The target is cellulose synthase subunit D from Pseudomonadota.

Target sequence: MSSDALQTYFRSQQVSLQWLPVLRALAIELAASADAEGLRQLFFKVGERFANDAGDRFEQAQTLAELEEAVNEFWLQLHWGWVQLSEARGTIDIEHQAAPLAEAFGEEHLGWSVGLLEGFYQALFASLGAGASMRVQAVTEACGDMTVTLRFGQLS

Starting minibinder: MFEGLSEEELYEIYREIRERYERGEPVDPRELSFLFLFEKALEKGWKALTVKEYAELIEIASER

Predicted structure:
Amino acid sequence: MSSDALQTYFRSQQVSLQWLPVLRALAIELAASADAEGLRQLFFKVGERFANDAGDRFEQAQTLAELEEAVNEFWLQLHWGWVQLSEARGTIDIEHQAAPLAEAFGEEHLGWSVGLLEGFYQALFASLGAGASMRVQAVTEACGDMTVTLRFGQLS
Amino acid sequence: MFEGLSEEELYEIYREIRERYERGEPVDPRELSFLFLFEKALEKGWKALTVKEYAELIEIASER
């Protein structure tokens, strides 16, 4: 009855067996070829494209509450987990649960693969009217296999 | 890395602007926008704001 056993089972189901070894090998080769900051920026661009390819599906959400619901419908359909948005200390905290990043690319590469979610949320919020001074960044010390924590706010 | 804007700091900004407005003293359009948005958040919660409204509120507060 351990939550650890349940989490292990869920992680084993996150990524298709058809693709998993290819994605793991890709991550290893990328890490051998570039530094972590460059890879985080590459994944940021992947995330931006991911958000842009989602198209108009978030246009109907007016409030942050409606956006949270719409984005969660999207994530659940893709099996990318779910997100909770909350305000704290002048930022919107973005708590993304069960994203498949660690399983797909390896736990040791989470420091740069989180860039995908940074780019996704940055492009999403920008498309909804956020100015360029408002940035999305992962809180790397708060990220793990099951939870990616990001913040949306103004950088000092 | 991020601007640290506690709810207390936001409320102090709000109170200063609100008091000037009530006394008929000068309040510029951005300050008036902040007043409206912050009252909306107080009455209905932060998630009742749009992304654009929240961003504007934080940008205005960060300029002070």

All structures and effects on binding here are computed, and none has been tested by experiment.

We begin with two loop mutations in the binder, E3S and A48R. E3 shares a backbone hydrogen bond with target Q154 and rests against Q154 and S156, while A48 only grazes target T63. What happens to binding? It is predicted to weaken. S3 keeps the backbone bond but loses the packing, and R48 gains nothing, so serine may be too short here.

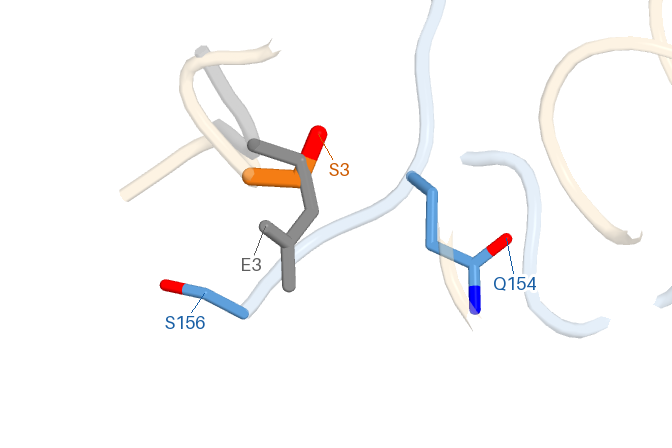
E3S beside target Q154 and S156, with the old side chain gray, the new one orange and target residues blue. Dashes in these pictures mark polar contacts in a single prediction; a bond that most other predictions lack is treated as absent in the text.

Back in the starting design, loop residue L49 bonds backbone to backbone with target L64, and K52, in the third helix, leans on target G129. Is a design with L49D and K52E worse? Yes, it is predicted to be far worse. No reliable bound arrangement emerges, so contacts cannot tell us which new negative charge matters.

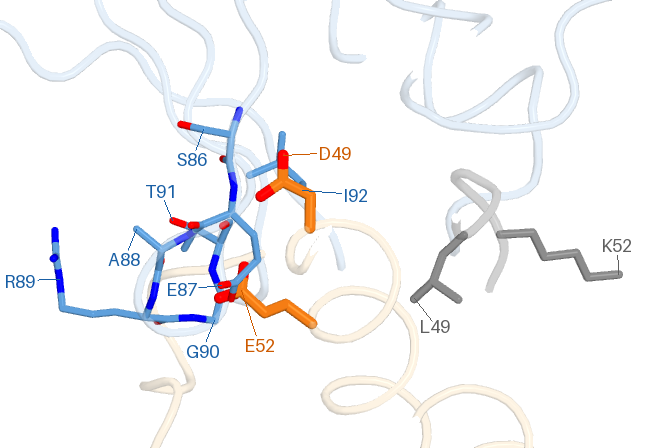
L49D and K52E laid onto the earlier pose, with target residues S86 through I92.

The binder's F2, in the opening loop, nestles among target T91, Q137, R151, G153 and L155, and its loop residue W46 lies against target E87. Do F2M and W46R raise affinity? No, predicted affinity falls sharply, and the binder cannot be placed with confidence. Losing two broad aromatic surfaces may be the cause, though we cannot separate them.

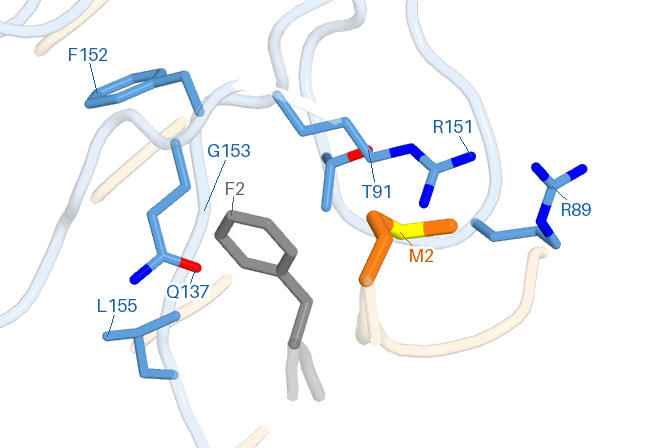
F2M laid onto the earlier pose, near target T91, Q137, R151, G153 and L155.

Now take G4E and Y54F. Loop residue G4 has no steady contact. Y54, in the third helix, packs against target E87, T91, I92 and M134 and hydrogen bonds to the backbone of G90 and T91. Is binding better or worse? Better, in the prediction, and both mutations carry forward. E4 forms salt bridges with target R89 and R151, while F54 gives up the hydrogen bonds and adds target F152. Charge pairing, a more hydrophobic fit or both could explain the gain.

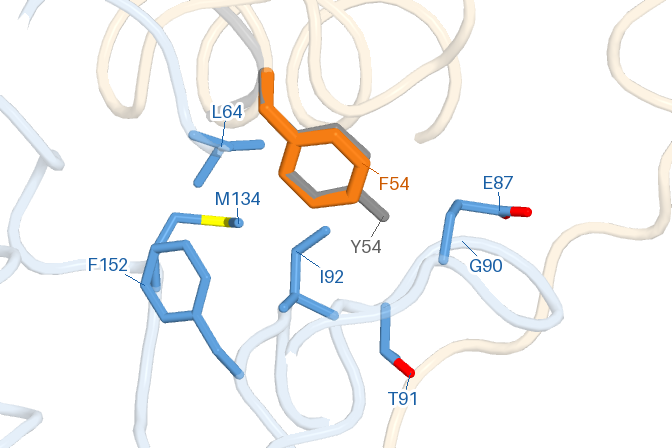
Y54F among target E87, G90, T91, I92, M134 and F152.

Binder E3 bonds to and leans on target Q154, and L49 holds the backbone of target L64. How do E3Q and L49A affect binding? The prediction is much poorer than for the best design so far. Both backbone bonds survive, but Q3 loses its packing. Elsewhere, binder E4 loses its bridge to R151, L5 its bond to G90 and F54 its contact with M134, suggesting a wider loosening.

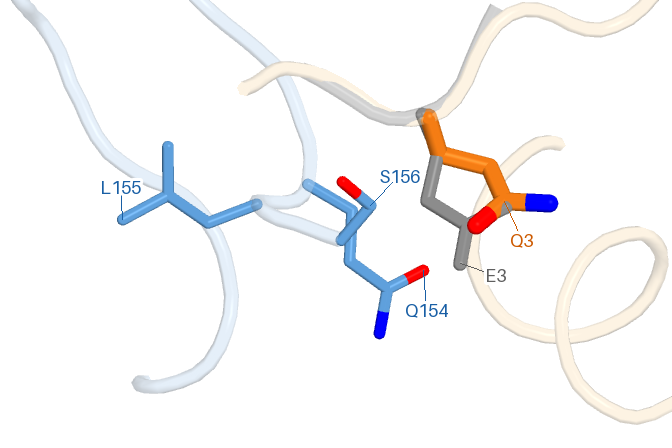
E3Q beside target Q154, L155 and S156.

The binder's first residue, M1, hydrogen bonds through its backbone to target S156, and helical A55 sits against target A130 and M134. Do M1W and A55P make a worse binder? Yes, modelled binding is far weaker. W1 loses those bonds and only brushes the target. P55 keeps alanine's contacts and reaches target F152, which binder V51 loses. Proline may strain the helix, though either mutation could be responsible.

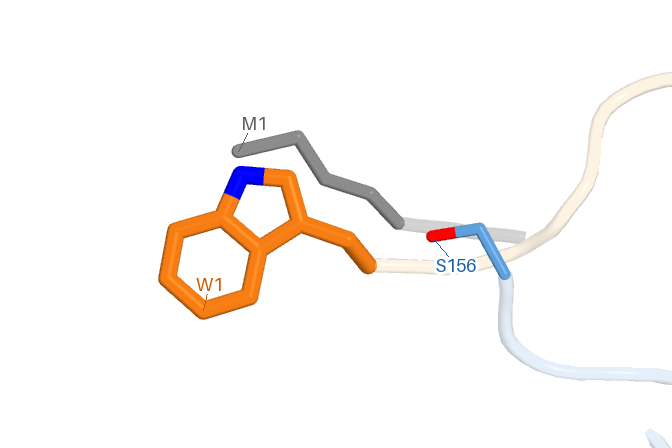
M1W beside target S156.

Consider two loop mutations, L5F and T50S. L5 makes backbone bonds with target R89 and G90, and T50 rests on target Q62. Is there a gain in affinity? Yes, predicted affinity improves, and this becomes the best design so far. F5 keeps the R89 bond and now packs against G90, while S50 makes only glancing contact. A flat ring may suit the exposed backbone at a glycine, but neither mutation is tested alone.

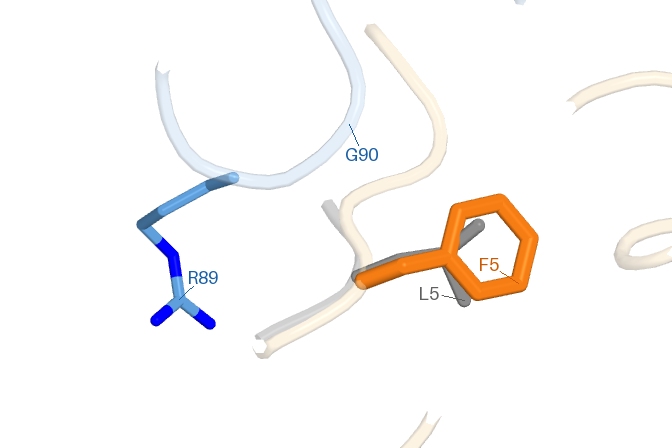
L5F beside target R89 and G90.

F2N replaces the ring between target T91, Q137, R151, G153 and L155, and L49I alters the residue bonded to target L64. Do they help or hurt? They hurt predicted binding badly. I49 keeps its bond. N2 gains hydrogen bonds to the backbone of target R135 and G153 but packs only against G153, so polar bonds may be poor compensation for a buried ring.

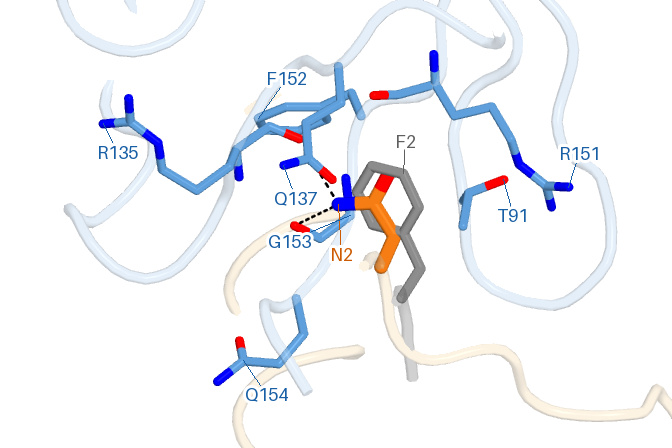
F2N among target T91, R135, Q137, R151 and G153.

Binder A48 skims target T63, while F54 touches target E87, G90, T91, I92, M134 and F152. What comes of A48V with F54L? Computed binding is greatly impaired. V48 remains peripheral. L54 picks up target L64 but loses G90, T91, M134 and F152, which suggests that leucine cannot span this site as a ring does.

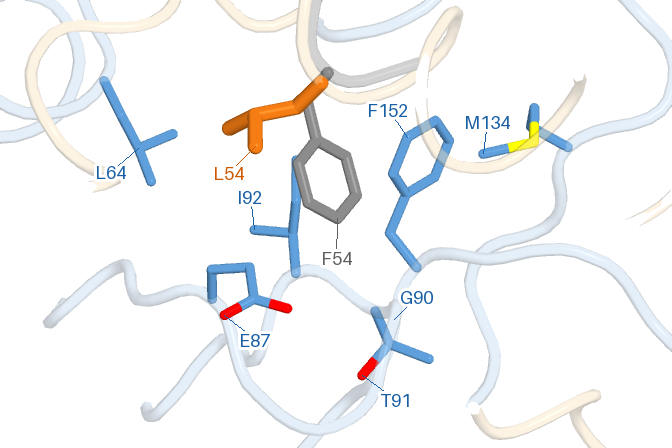
F54L among target L64, E87, G90, T91, I92, M134 and F152.

In the best design so far, W46 both lies against and hydrogen bonds to target E87, and L49 bonds to target L64. Is the design with W46N and L49S weaker? Yes, far weaker by prediction. There is no trustworthy pose to inspect, though two small polar residues might leave this loop poorly supported.

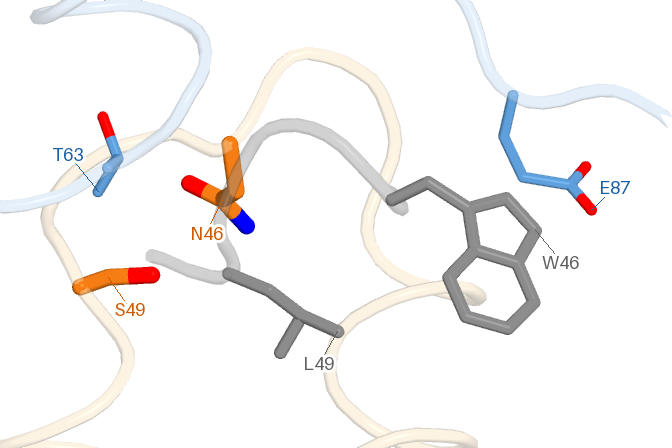
W46N and L49S laid onto the earlier pose, with target T63 and E87.

Next come F2W and K47E. F2 occupies its site around target R151 and G153. Loop residue K47 bonds to the backbone of target L64, A65 and L85, packs against them, and forms a salt bridge with E68. Does affinity rise? No, it is predicted to drop. W2 keeps the ring's contacts, adding target V139 and a bond to the R151 backbone. E47 loses the salt bridge, its hold on L85 and its packing against L64, so placing an acid near E68 is the likelier cost.

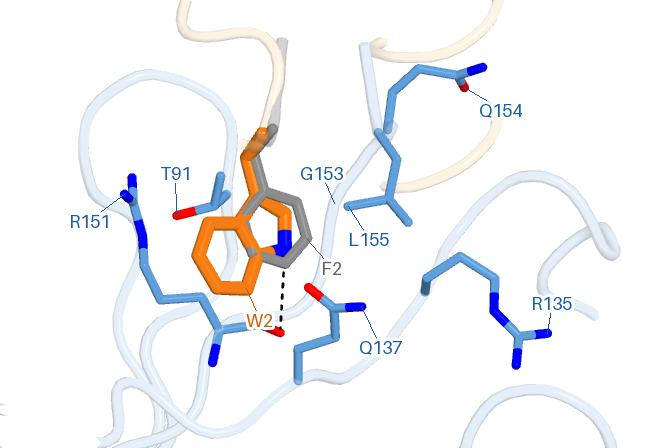
F2W among target T91, Q137, R151, G153 and L155.

Binder E59, in the third helix, hydrogen bonds to target S133 and touches M134, while L49 pairs with target L64. Do L49F and E59D leave binding better or worse? Worse, as modelled. F49 retains the backbone bond, and the shorter D59 loses both of glutamate's interactions. The contacts do not settle which mutation is to blame.

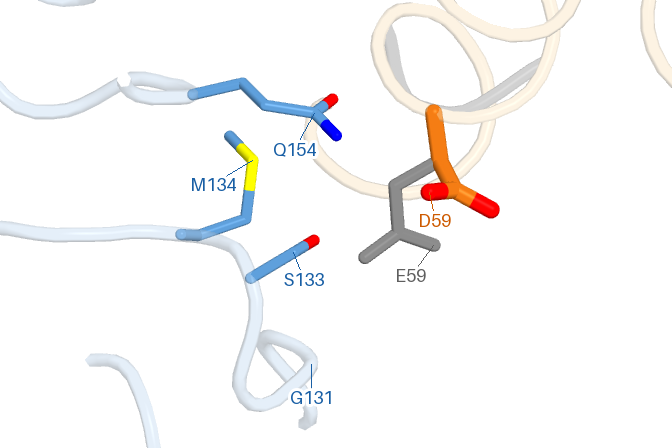
E59D near target G131, S133, M134 and Q154.

E3R and E59R reverse two charges. E3 bonds to target Q154 and rests on S156, and E59 engages target S133 and M134. How does binding respond? It is predicted to stay about the same, so neither mutation is kept. R3 preserves the backbone bond and packs against Q154 and S156, while R59 hardly reaches the target. Perhaps neither negative charge is essential, or the two effects cancel.

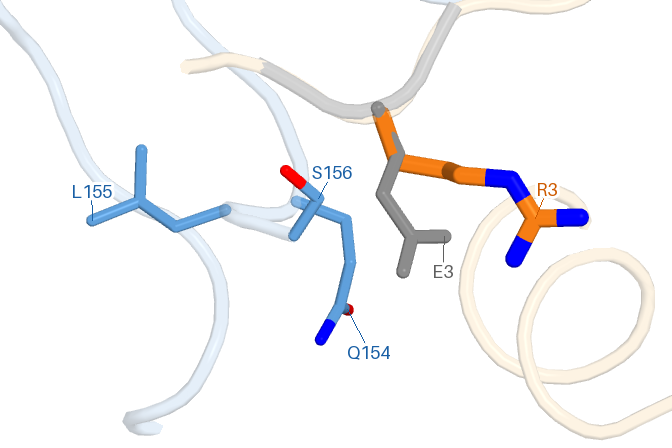
E3R beside target Q154, L155 and S156.

Suppose we make F2E and E3Q, where F2 lies between target T91 and L155 and E3 holds target Q154 and S156. Is this worse than the best design so far? Yes, by a wide predicted margin. Both new residues merely skim the target, and the backbone bond to Q154 is gone. Burying a carboxylate is costly, which may unseat this end of the binder.

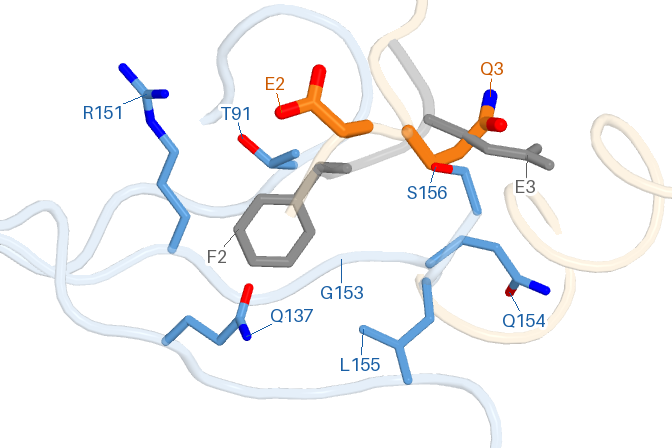
F2E and E3Q near target T91, Q137, R151 and G153 through S156.

F2R and E3N change the same pair, the ring by target G153 and its neighbour bonded to target Q154. Do these increase affinity? No, computed affinity falls steeply. R2 and N3 make only faint contact, and binder M1 loses its backbone pairing with target S156. Since designs with either charge at position 2 fare badly, the missing ring is a plausible common cause.

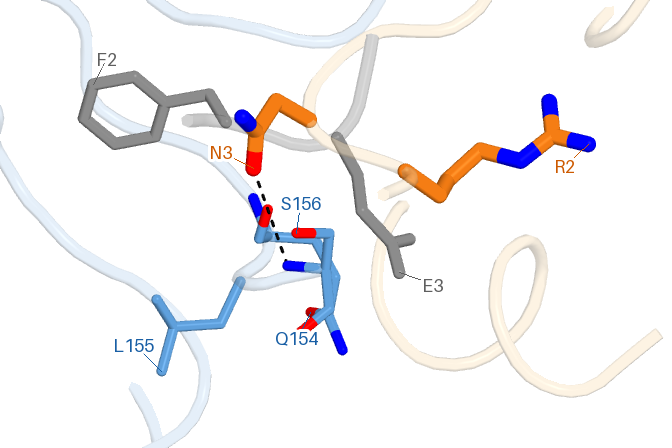
F2R and E3N near target Q154, L155 and S156, with the old binder laid onto the new pose.

Binder W46 holds target E87, and E59 meets target S133 and M134. Which way do W46N and E59L move binding? Strongly downward, in the prediction. Both new side chains scarcely touch the target, and binder F5, K47 and F54 lose packing against G90, L85 and M134, respectively. An earlier design tolerates losing E59's contacts, so suspicion falls more on W46N.

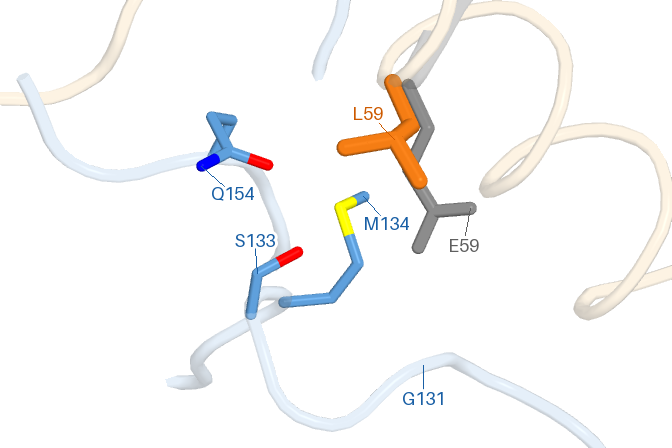
E59L near target G131, S133, M134 and Q154.

What about L49Y and K52N, at the residues that bond to target L64 and lean on target G129? Binding is expected to suffer. Both contacts persist, yet binder F5, K47 and V51 lose packing against G90, L64 and F152, respectively. The local contacts do not explain the decline, which may reflect a shift in how the binder sits.

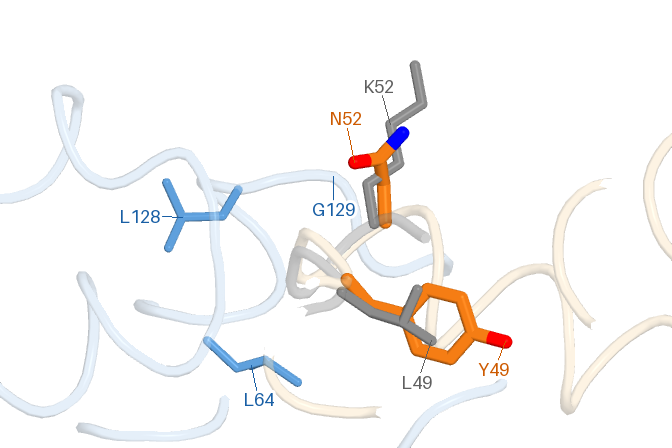
L49Y and K52N near target L64, L128 and G129.

Binder V51, early in the third helix, fits against hydrophobic target F125, L128 and F152, while A48 grazes target T63. Are A48V and V51F a step backward? Yes, a large one in predicted binding. V48 still contributes little contact. F51 additionally reaches target L64, L67, I92 and A130, but binder K47 loses packing against L64 and L85, and K52 leaves G129. The larger ring may gain its contacts by prying its neighbours away.

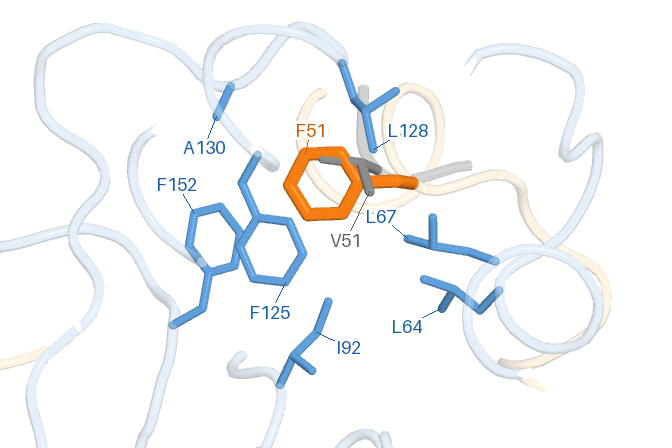
V51F among target L64, L67, I92, F125, L128, A130 and F152.

The best design overall carries G4E, L5F, T50S and Y54F. Its interface is modelled with confidence, and it is predicted to bind better than the start.

Final sequence: MFEEFSEEELYEIYREIRERYERGEPVDPRELSFLFLFEKALEKGWKALSVKEFAELIEIASER

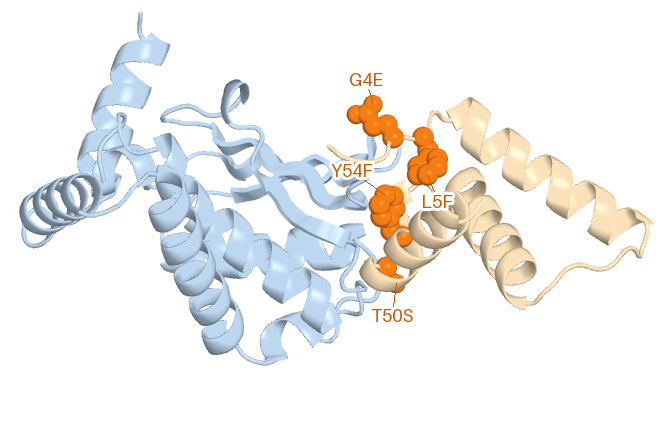
The final complex, with the target pale blue, the binder pale orange and the mutated side chains as orange spheres.

So what does this target want? The predictions favor aromatic rings at binder position 2, beside target R151 and G153, and at 54, beside target I92, M134 and F152. They favor compact V51 and A55 on the helix, tryptophan at 46 against target E87, and lysine at 47 facing target E68. Glutamate at 4, near target R89 and R151, and phenylalanine at 5, over target G90, accompany the gains, although paired mutations leave individual credit uncertain.

The predictions also favor preserving the backbone bonds of binder residues 1, 3, 5, 47 and 49, with a long side chain at 3 and leucine at 49, where every design with a replacement fares worse. They argue against polar or charged residues at 2, an acid at 47, a ring at 51 and leucine at 54, and against adding contacts at one position at its neighbours' expense.